# Reading a nanobody interface on archaeal uL29, one edit at a time

Our target is uL29, a protein of the large ribosomal subunit, here from an archaeon. The chemical problem is a mixed surface: its helices set acids, bases and greasy side chains almost side by side. A binder must pair charges and bury hydrophobic groups within the same small footprint. Which of its side chains matter, and how much change does each tolerate?

Every structure and every binding effect I describe is computed, not measured; whether any of these designs really binds is unknown.

Target, uL29: MVLKASDVREMDYLERRRALVDLREELMMLYSTQTGGGVSDNPAKAKILRKQIARILTVINEEKQEQFEDEV

Starting nanobody: QVQLVESGGGLVQAGGSLRLSCAASGSISRIRFMGWYRQAPGKQRELVATIHDDGSTNYADSVKGRFTISRDNAKNTVYLQMNSLKPEDTAVYYCRHITRQNGAFAIYWGQGTQVTVSS

Backbone model:
């Protein structure tokens, strides 16, 4: 279920940015649960989130080198 | 598991209109992004239009002003209203959904529906 780089390249740039925000927010929530007195960690979920973030960032960085992004 | 079913394709004369529909079924979590892509014979698949769950849209330059994407979140369905069709719009049209499942994003493609615009 993890998006491949080819899958991410099929996404629009706005979709990539919003997906990145969602994943970072969920990872932050997961870490807060681990350290802030919530349910014990789910290391498999954290690994999946980090892997997807890295994949999206790689594609975003590749396209920034080729063309400018929006200012927002 | 998500399954996408396209409908509404067919043969139409130049200047005509078609409305494509794509319904999602199966174990559906939140569908974040919906979109339409197309692939003409001998060409790479290209973006036609995308729509986010907040209603924001993006269109390819070649279809701006002629095509309108919309979604019905209650039915998990995306639509593409295609007006002023040109022979250049002839392609297999694919819908694509991106969902959140188990803390991850997943991508799903439909089988494609043929749109043929005769001159």
């Amino acid at each position: 279920m993890v998006l491949k780089a080819s899958d991410v390249r099929e996404m629009d740039y706005l979709e990539r940015r919003r997906a990145l925000v969602d994943l970072r927010e969920e990872l932050m929530m997961l870490y807060s649960t681990q350290t802030g007195g919530g349910v014990s960690d789910n290391p498999a979920k954290a690994k999946i989130l980090r892997k997807q973030i890295a994949r999206i960032l790689t594609v975003i960085n590749e396209e920034k080198q080729e063309q400018f992004e929006d200012e927002v | 598991q998500v399954q996408l079913v396209e409908s509404g394709g067919g043969l139409v004369q130049a200047g005509g209109s078609l409305r494509l529909s794509c319904a999602a079924s199966g174990s559906i979590s939140r569908i974040r992004f919906m979109g339409w892509y197309r692939q003409a014979p001998g060409k790479q698949r290209e973006l036609v239009a995308t729509i986010h769950d907040d209603g924001s849209t993006n269109y390819a330059d070649s279809v701006k002003g002629r095509f309108t994407i919309s979604r019905d979140n209650a039915k998990n369905t995306v639509y593409l209203q295609m007006n002023s069709l040109k022979p250049e719009d002839t392609a297999v049209y694919y819908c694509r959904h991106i969902t959140r499942q188990n803390g991850a994003f997943a991508i799903y493609w439909g089988q494609g529906t043929q749109v043929t615009v005769s001159s």

Numbering runs sequentially along each chain, not by an antibody scheme. In the starting model, CDR1 brings Phe33 against target Met11, Glu15, Arg18 and Ala19, while Arg32 forms a salt bridge with target Asp22. CDR2 offers Asp54 to target Arg18. CDR3 sets Arg96 against target Glu15, and lays Phe105 and Ile107 near target Leu3. Each design below edits the template, meaning the best design so far.

## 1. Ala104 to Ile, Tyr108 to Ser

On this prediction, Ala104 to Ile with Tyr108 to Ser would make binding stronger, so both edits enter the template. Both positions are in CDR3. Ala104 only grazes target Ile48 and Gln52; Ile104 rests firmly against Ile48. A larger hydrophobic side chain plausibly suits that greasy neighbor. Residue 108 has no steady target contact before or after, and the pair was not separated, so its share is unknown.

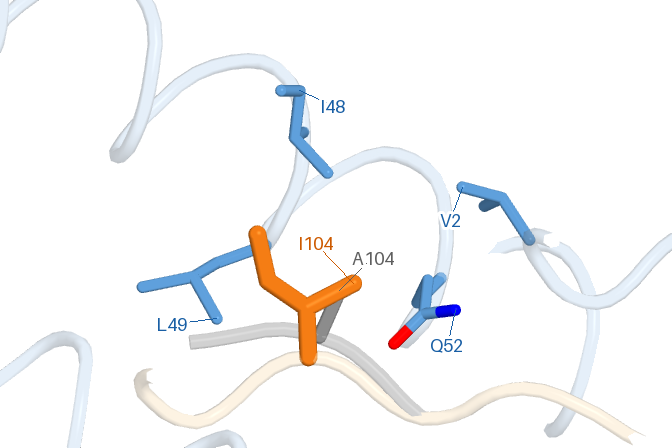
Ala104 to Ile in the binder, old side chain gray and new one orange, with target residues Val2, Ile48, Leu49 and Gln52 in blue. These views use one predicted model apiece and draw its polar contacts as dashes; the text counts only contacts that most of the models share.

## 2. Asp54 to Arg, Ile107 to Thr

Provided Asp54 to Arg and Ile107 to Thr are present, the binder's hold on the target is predicted to loosen greatly. The template stays. In CDR2, Asp54 pairs with target Arg18; Arg54 lies against target Leu14 instead. In CDR3, Thr107 keeps contact with target Asp7 but loses Leu3. The whole pose shifts, and Phe33 leaves Met11, Glu15 and Arg18. One likely factor is charge: an arginine cannot form a salt bridge with Arg18.

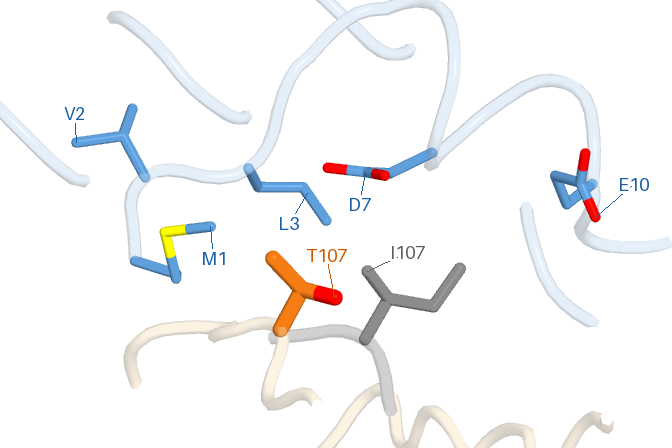
Ile107 to Thr in the binder, with target residues Met1, Val2, Leu3, Asp7 and Glu10.

## 3. Phe105 to Arg, Ala106 to Leu

Binding after Phe105 to Arg and Ala106 to Leu is, by prediction, far weaker, and the template stands. Phe105, in CDR3, nestles among target Leu3, Ala19, Asp22 and Leu23, while its backbone hydrogen-bonds to Gln52. Its neighbor Ala106 touches target Met1. The edited binder settles into no trustworthy pose, so there are no new contacts to interpret. A charged arginine is probably a poor substitute for an aromatic ring beside leucines, though Leu106 may contribute.

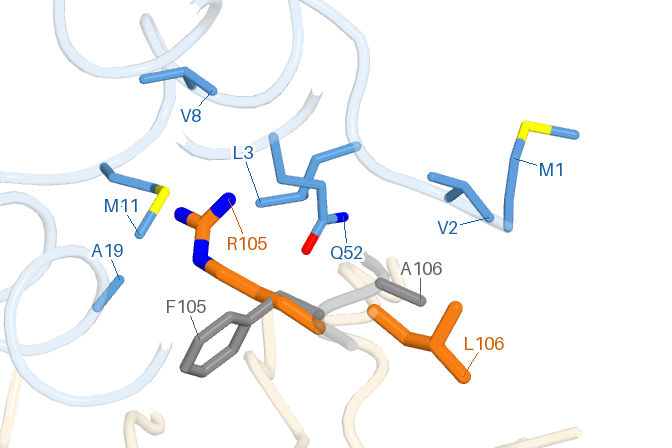
Phe105 to Arg and Ala106 to Leu, the variant laid onto the earlier design's pose, with target residues Met1, Val2, Leu3, Val8, Met11, Ala19 and Gln52.

## 4. Asn102 to Asp, Ile107 to Val

In the Asn102 to Asp, Ile107 to Val variant, recognition of the target is predicted to be better, and both edits carry forward. Residue 102, in CDR3, already makes a backbone hydrogen bond to target Lys45. Asp102 keeps it and adds a salt bridge to the same lysine, despite lying near target Glu26, which has like charge. Val107 retains the contacts with Leu3 and Asp7 and gains a backbone-to-backbone hydrogen bond with Met1. The new charge pair is a plausible source of the gain, but the edits were made together.

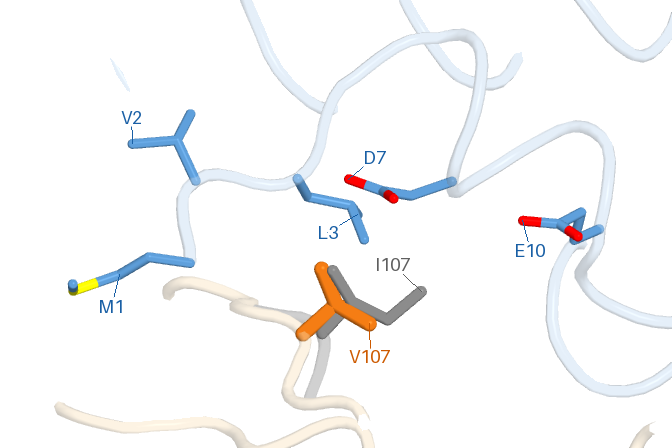
Ile107 to Val in the binder, with target residues Met1, Val2, Leu3, Asp7 and Glu10.

## 5. Val107 to Ala

In the Val107 to Ala variant, the binder's predicted hold on the target is much weaker, so Val107 remains. This edit stands alone, which makes it informative. Ala107 still meets target Asp7, but contact with Leu3 and the backbone bond to Met1 both vanish. Arg96 finds new contacts with Asp7 and Glu10, while Phe33, Thr50 and His52 each lose one elsewhere. Alanine is probably too small to fill the space beside Leu3.

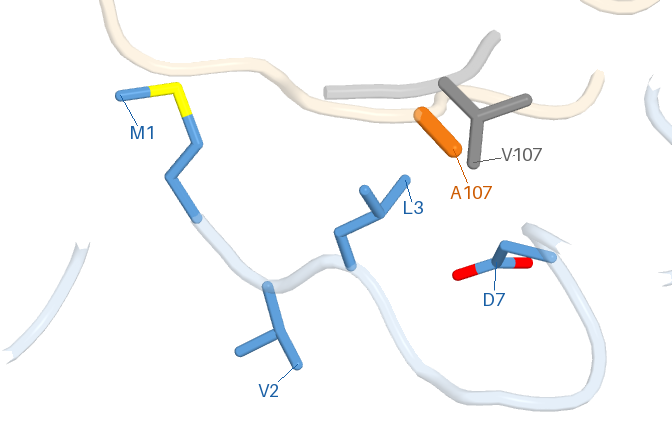
Val107 to Ala in the binder, with target residues Met1, Val2, Leu3 and Asp7.

## 6. Phe33 to Glu, Asp54 to Asn

Binder with Phe33 to Glu and Asp54 to Asn — a far weaker predicted hit than the template, which is kept. In CDR1, Phe33 covers target Met11, Glu15 and Arg18. Glu33 does form a salt bridge with Arg18, but it gives up Met11 and sits near Glu15, another acid. Asn54 loses its partner Arg18 altogether, and Arg45 lets go of target Glu10. Replacing a hydrophobic ring with a negative charge beside Glu15 likely hurts; how much Asn54 adds is unclear.

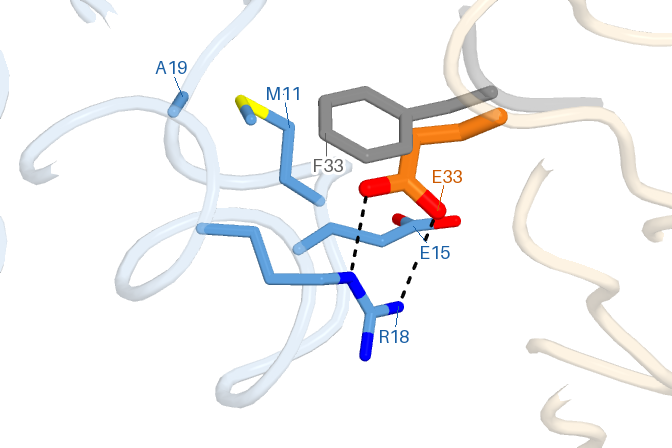
Phe33 to Glu in the binder, with target residues Met11, Glu15, Arg18 and Ala19.

## 7. Arg32 to Val, Asp54 to Asn

On this prediction, Arg32 to Val with Asp54 to Asn would make binding weaker, and neither edit is kept. Arg32 loses its salt bridge with target Asp22 and, as valine, leans on Glu15. Asn54 again makes no steady contact. The pose shifts: Arg30 takes over the pairing with Asp22, but Arg45 loses Glu10 and Phe33 loses Arg18. Both edits replace a charged side chain with a neutral one, which probably costs salt bridges that Arg30 only partly restores.

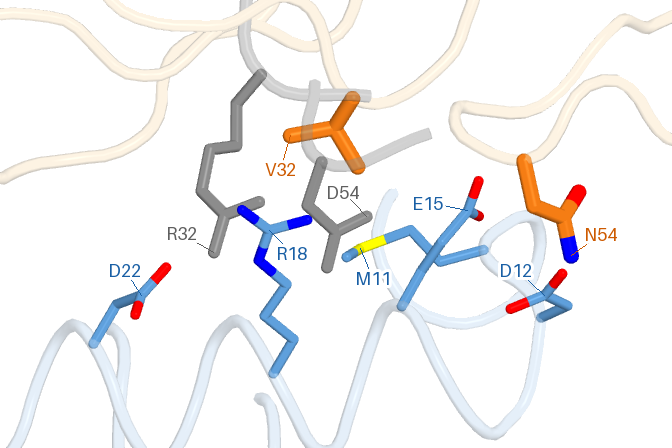
Arg32 to Val and Asp54 to Asn in the binder, with target residues Met11, Asp12, Glu15, Arg18 and Asp22.

## 8. Gly103 to Pro, Val107 to Thr

Provided Gly103 to Pro and Val107 to Thr are present, the binder's hold on the target is expected to loosen greatly; the template is unchanged. Gly103, in CDR3, passes lightly by target Leu23, Glu26 and Leu49. Val107 meets Leu3 and Asp7 and bonds to the Met1 backbone. No reliable pose emerges for the variant, so its contacts cannot be compared. Threonine is close to valine in size but more polar, perhaps a worse match for Leu3; proline's share is unresolved.

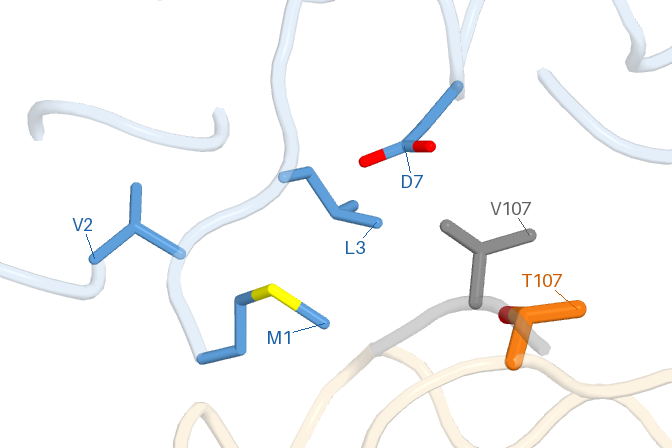
Val107 to Thr in the binder, with target residues Met1, Val2, Leu3 and Asp7.

## 9. His52 to Ile, Arg96 to Ile

Binding after His52 to Ile and Arg96 to Ile is modelled as far weaker, so both original residues stay. His52, in CDR2, lies against target Leu14 and Glu15. Arg96, in CDR3, forms a salt bridge with that same Glu15. The model finds no dependable placement for the variant. Isoleucine carries no charge to answer Glu15, which may explain part of the loss, but the His52 edit is not separated from it.

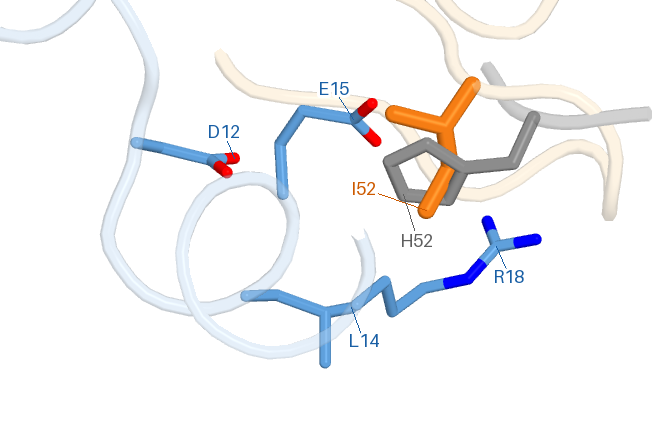
His52 to Ile in the binder, with target residues Asp12, Leu14, Glu15 and Arg18.

## 10. Asp102 to Thr

In the Asp102 to Thr variant, recognition of the target is predicted to be far poorer, and Asp102 is retained. Here the edit is alone. Asp102 holds target Lys45 through both a salt bridge and a backbone hydrogen bond; Thr102 merely skims it. Contacts nearby go too: Arg100 leaves Asp22, and Val107 loses its bond to Met1. Threonine has no charge to pair with the lysine, the likeliest start of the trouble.

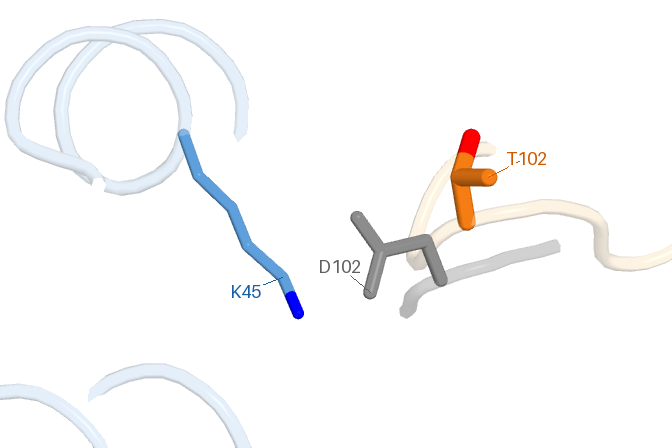
Asp102 to Thr in the binder, with target residue Lys45.

## 11. Ser56 to Ile

In the Ser56 to Ile variant, the binder's predicted hold on the target is stronger, and Ile56 joins the template. Ser56, in CDR2, sits at the edge of target Leu14 and Arg18, with only slight contact. Ile56 does much the same. The one recorded gain is next door, where His52 now hydrogen-bonds to Arg18. The contacts leave most of this improvement unexplained.

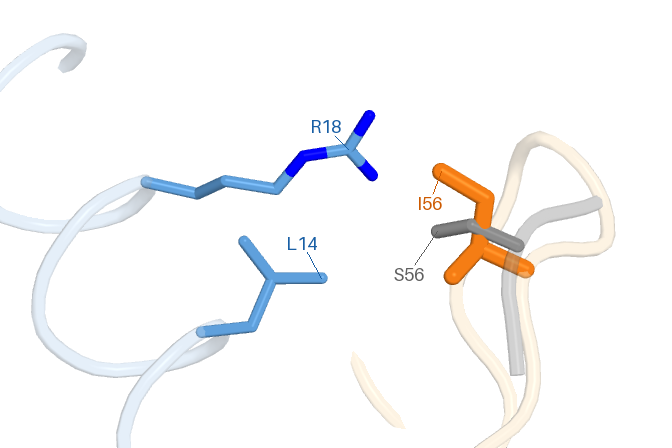
Ser56 to Ile in the binder, with target residues Leu14 and Arg18.

## 12. Thr50 to Asn, Asn58 to Lys

Binder with Thr50 to Asn and Asn58 to Lys — a comparable predicted hit to the template, which stays as it is. Both residues belong to CDR2. Thr50 hydrogen-bonds to target Asp12 and rests on Glu15; Asn50 does both and adds a hydrogen bond to Glu15. Lys58 touches Asp12 but loses Asn58's hydrogen bond to it. Phe33 and Leu47 also drop a contact each. Gains and losses may simply cancel.

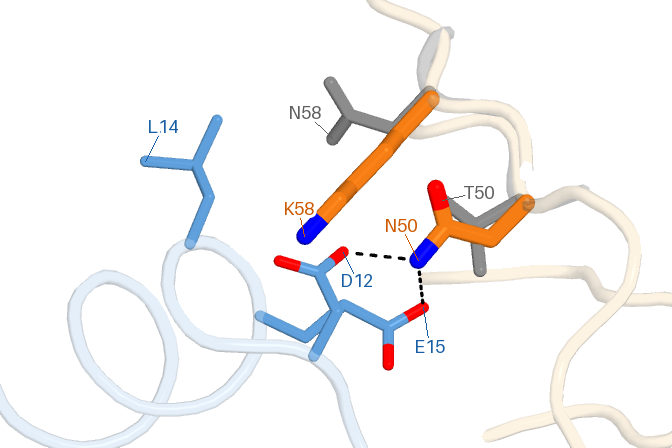
Thr50 to Asn and Asn58 to Lys in the binder, with target residues Asp12, Leu14 and Glu15.

## 13. Asn58 to Ser, Phe105 to Ser

On this prediction, Asn58 to Ser with Phe105 to Ser would make binding far weaker, and the template holds its place. Asn58 hydrogen-bonds to target Asp12. Phe105 lies against Ala19, Asp22 and Leu23, with its backbone bonded to Gln52. The variant gives no pose worth reading. Serine is small and polar, so it probably cannot replace the phenylalanine's hydrophobic contact, though Ser58 could also matter.

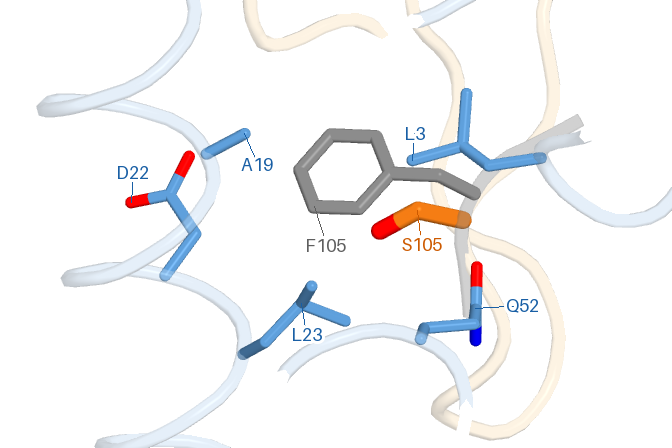
Phe105 to Ser in the binder, with target residues Leu3, Ala19, Asp22, Leu23 and Gln52.

## 14. Arg96 to Val, Gly103 to Asp

Provided Arg96 to Val and Gly103 to Asp are present, the binder's hold on the target is predicted to loosen greatly, and neither is adopted. Arg96 starts in its salt bridge with target Glu15, and Gly103 in light contact with Leu23, Glu26 and Leu49. Once more the modelled pose is too uncertain to interpret. Valine, like isoleucine before it, cannot pair with Glu15. That is a likely cost, but not necessarily the only one.

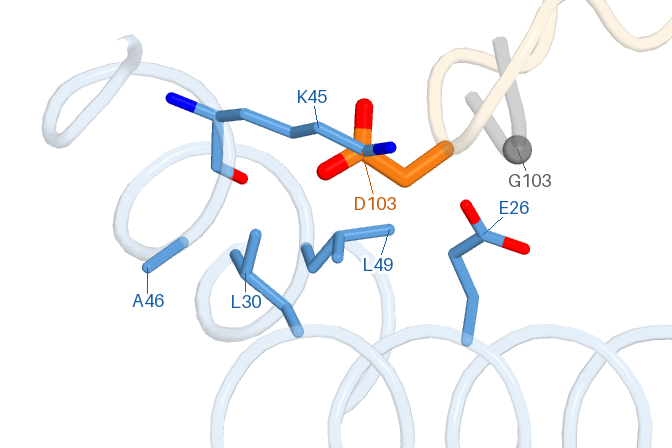
Gly103 to Asp, the variant laid onto the earlier design's pose, with target residues Glu26, Leu30, Lys45, Ala46 and Leu49.

## 15. Phe33 to Tyr, Gly103 to Glu

Binding after Phe33 to Tyr and Gly103 to Glu is predicted to be far weaker, so the template survives intact. Phe33 covers target Met11, Glu15, Arg18 and Ala19. Tyrosine keeps the ring and adds a polar hydroxyl, a modest change. Glu103 is much bulkier than glycine, and crowding near Leu23, Glu26 and Leu49 is plausible. With no credible pose for the variant, we cannot divide the blame.

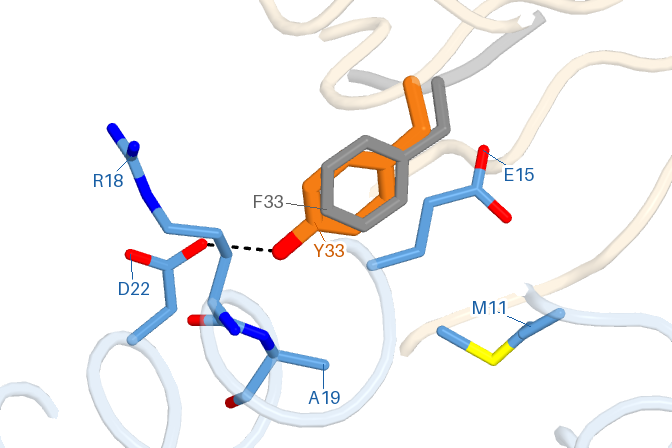
Phe33 to Tyr in the binder, with target residues Met11, Glu15, Arg18, Ala19 and Asp22.

## 16. Arg96 to Tyr

In the Arg96 to Tyr variant, recognition of the target is predicted to be far poorer, and Arg96 stays. This time residue 96 changes alone. Tyr96 moves onto target Glu10 and abandons the salt bridge with Glu15. Arg32 picks up Glu15 and Asp53 pairs with Arg18, yet Phe33 loses Arg18 and Ala19. Tyrosine's lack of positive charge is the simplest explanation, and the replacement salt bridges evidently do not compensate in the model.

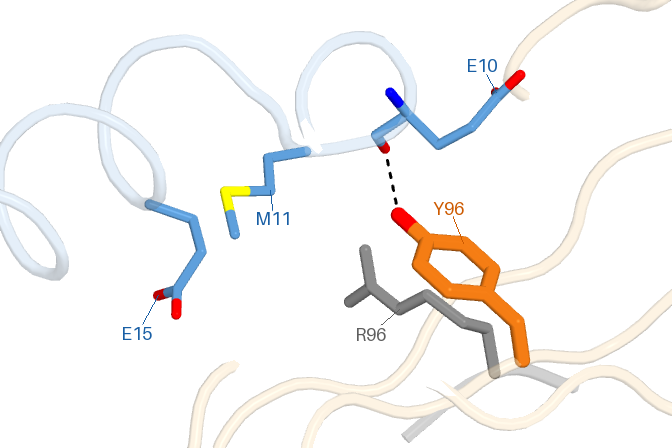
Arg96 to Tyr in the binder, with target residues Glu10, Met11 and Glu15.

## 17. Asp54 to Asn, Gly103 to Asn

In the Asp54 to Asn, Gly103 to Asn variant, the binder's predicted hold on the target is much weaker, and both edits are dropped. Asn54 keeps only a faint contact with target Arg18, although neighboring Asp53 forms a salt bridge there. Asn103 gains contact with Glu26 and Lys45. Meanwhile Asp102 loses its backbone hydrogen bond to Lys45, and Arg100 its bond to the Asp22 backbone. The added bulk at 103 may disturb this stretch of CDR3, but the pair leaves that unproven.

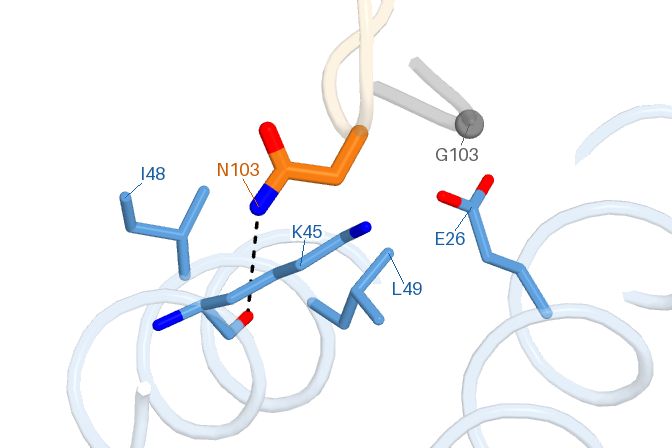
Gly103 to Asn in the binder, with target residues Glu26, Lys45, Ile48 and Leu49.

## 18. Arg32 to Thr, Asp102 to Trp

Binder with Arg32 to Thr and Asp102 to Trp — a far weaker predicted hit than the template, so neither edit is taken. Thr32 loses the salt bridge with target Asp22. Trp102 keeps the backbone hydrogen bond to Lys45 but not the salt bridge. Phe33 also leaves Met11 and Ala19. Neither new side chain is charged, so two charge pairs disappear together, a probable reason for the decline.

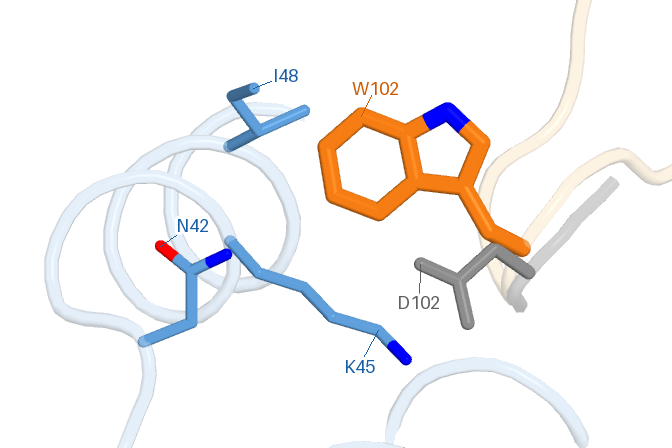
Asp102 to Trp in the binder, with target residues Asn42, Lys45 and Ile48.

## The design we end with

The best design is therefore the one from design 11. It carries Ser56 to Ile, Asn102 to Asp, Ala104 to Ile, Ile107 to Val and Tyr108 to Ser, and is predicted to bind far better than the starting nanobody.

Final nanobody: QVQLVESGGGLVQAGGSLRLSCAASGSISRIRFMGWYRQAPGKQRELVATIHDDGITNYADSVKGRFTISRDNAKNTVYLQMNSLKPEDTAVYYCRHITRQDGIFAVSWGQGTQVTVSS

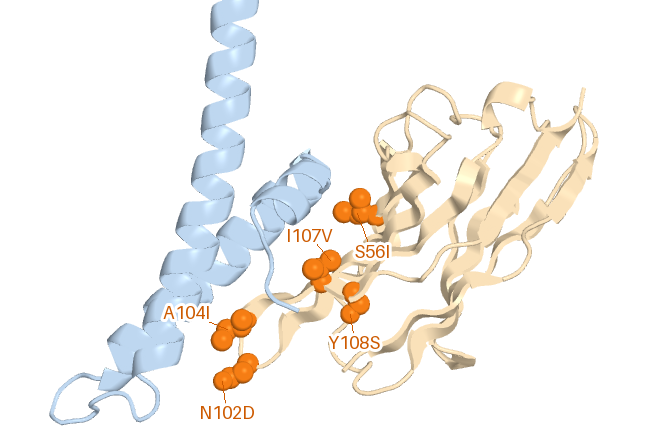
The whole final complex, with target pale blue, binder pale orange, and the side chains that differ from the start as orange spheres.

## What this target wants from a binder

The predictions favor charge pairs at fixed places. Position 96 wants a positive side chain facing target Glu15: tyrosine alone fails there, and isoleucine and valine fail in pairs. Position 102 wants a negative one for Lys45, since threonine alone is costly. Keeping Asp54 for Arg18 and Arg32 for Asp22 also looks wise, although their replacements were always tested with other edits.

Between these charges, the predictions favor hydrophobic bulk. Position 107 accepts isoleucine or valine beside Leu3, but not alanine; threonine also appears only in losing pairs. Phenylalanine is the safe choice at 105 and 33, with the caution that every substitute came with a companion. Isoleucine at 104 is promising against Ile48, and isoleucine at 56 helps on its own, for reasons the contacts do not show.

Leave Gly103 alone: proline, aspartate, glutamate and asparagine all sit in much weaker designs, though never by themselves. Positions 50 and 58 seem more forgiving, at least for the asparagine and lysine tried together. Above all, avoid swapping a paired charge for a neutral side chain, or a buried hydrophobic one for something small or charged.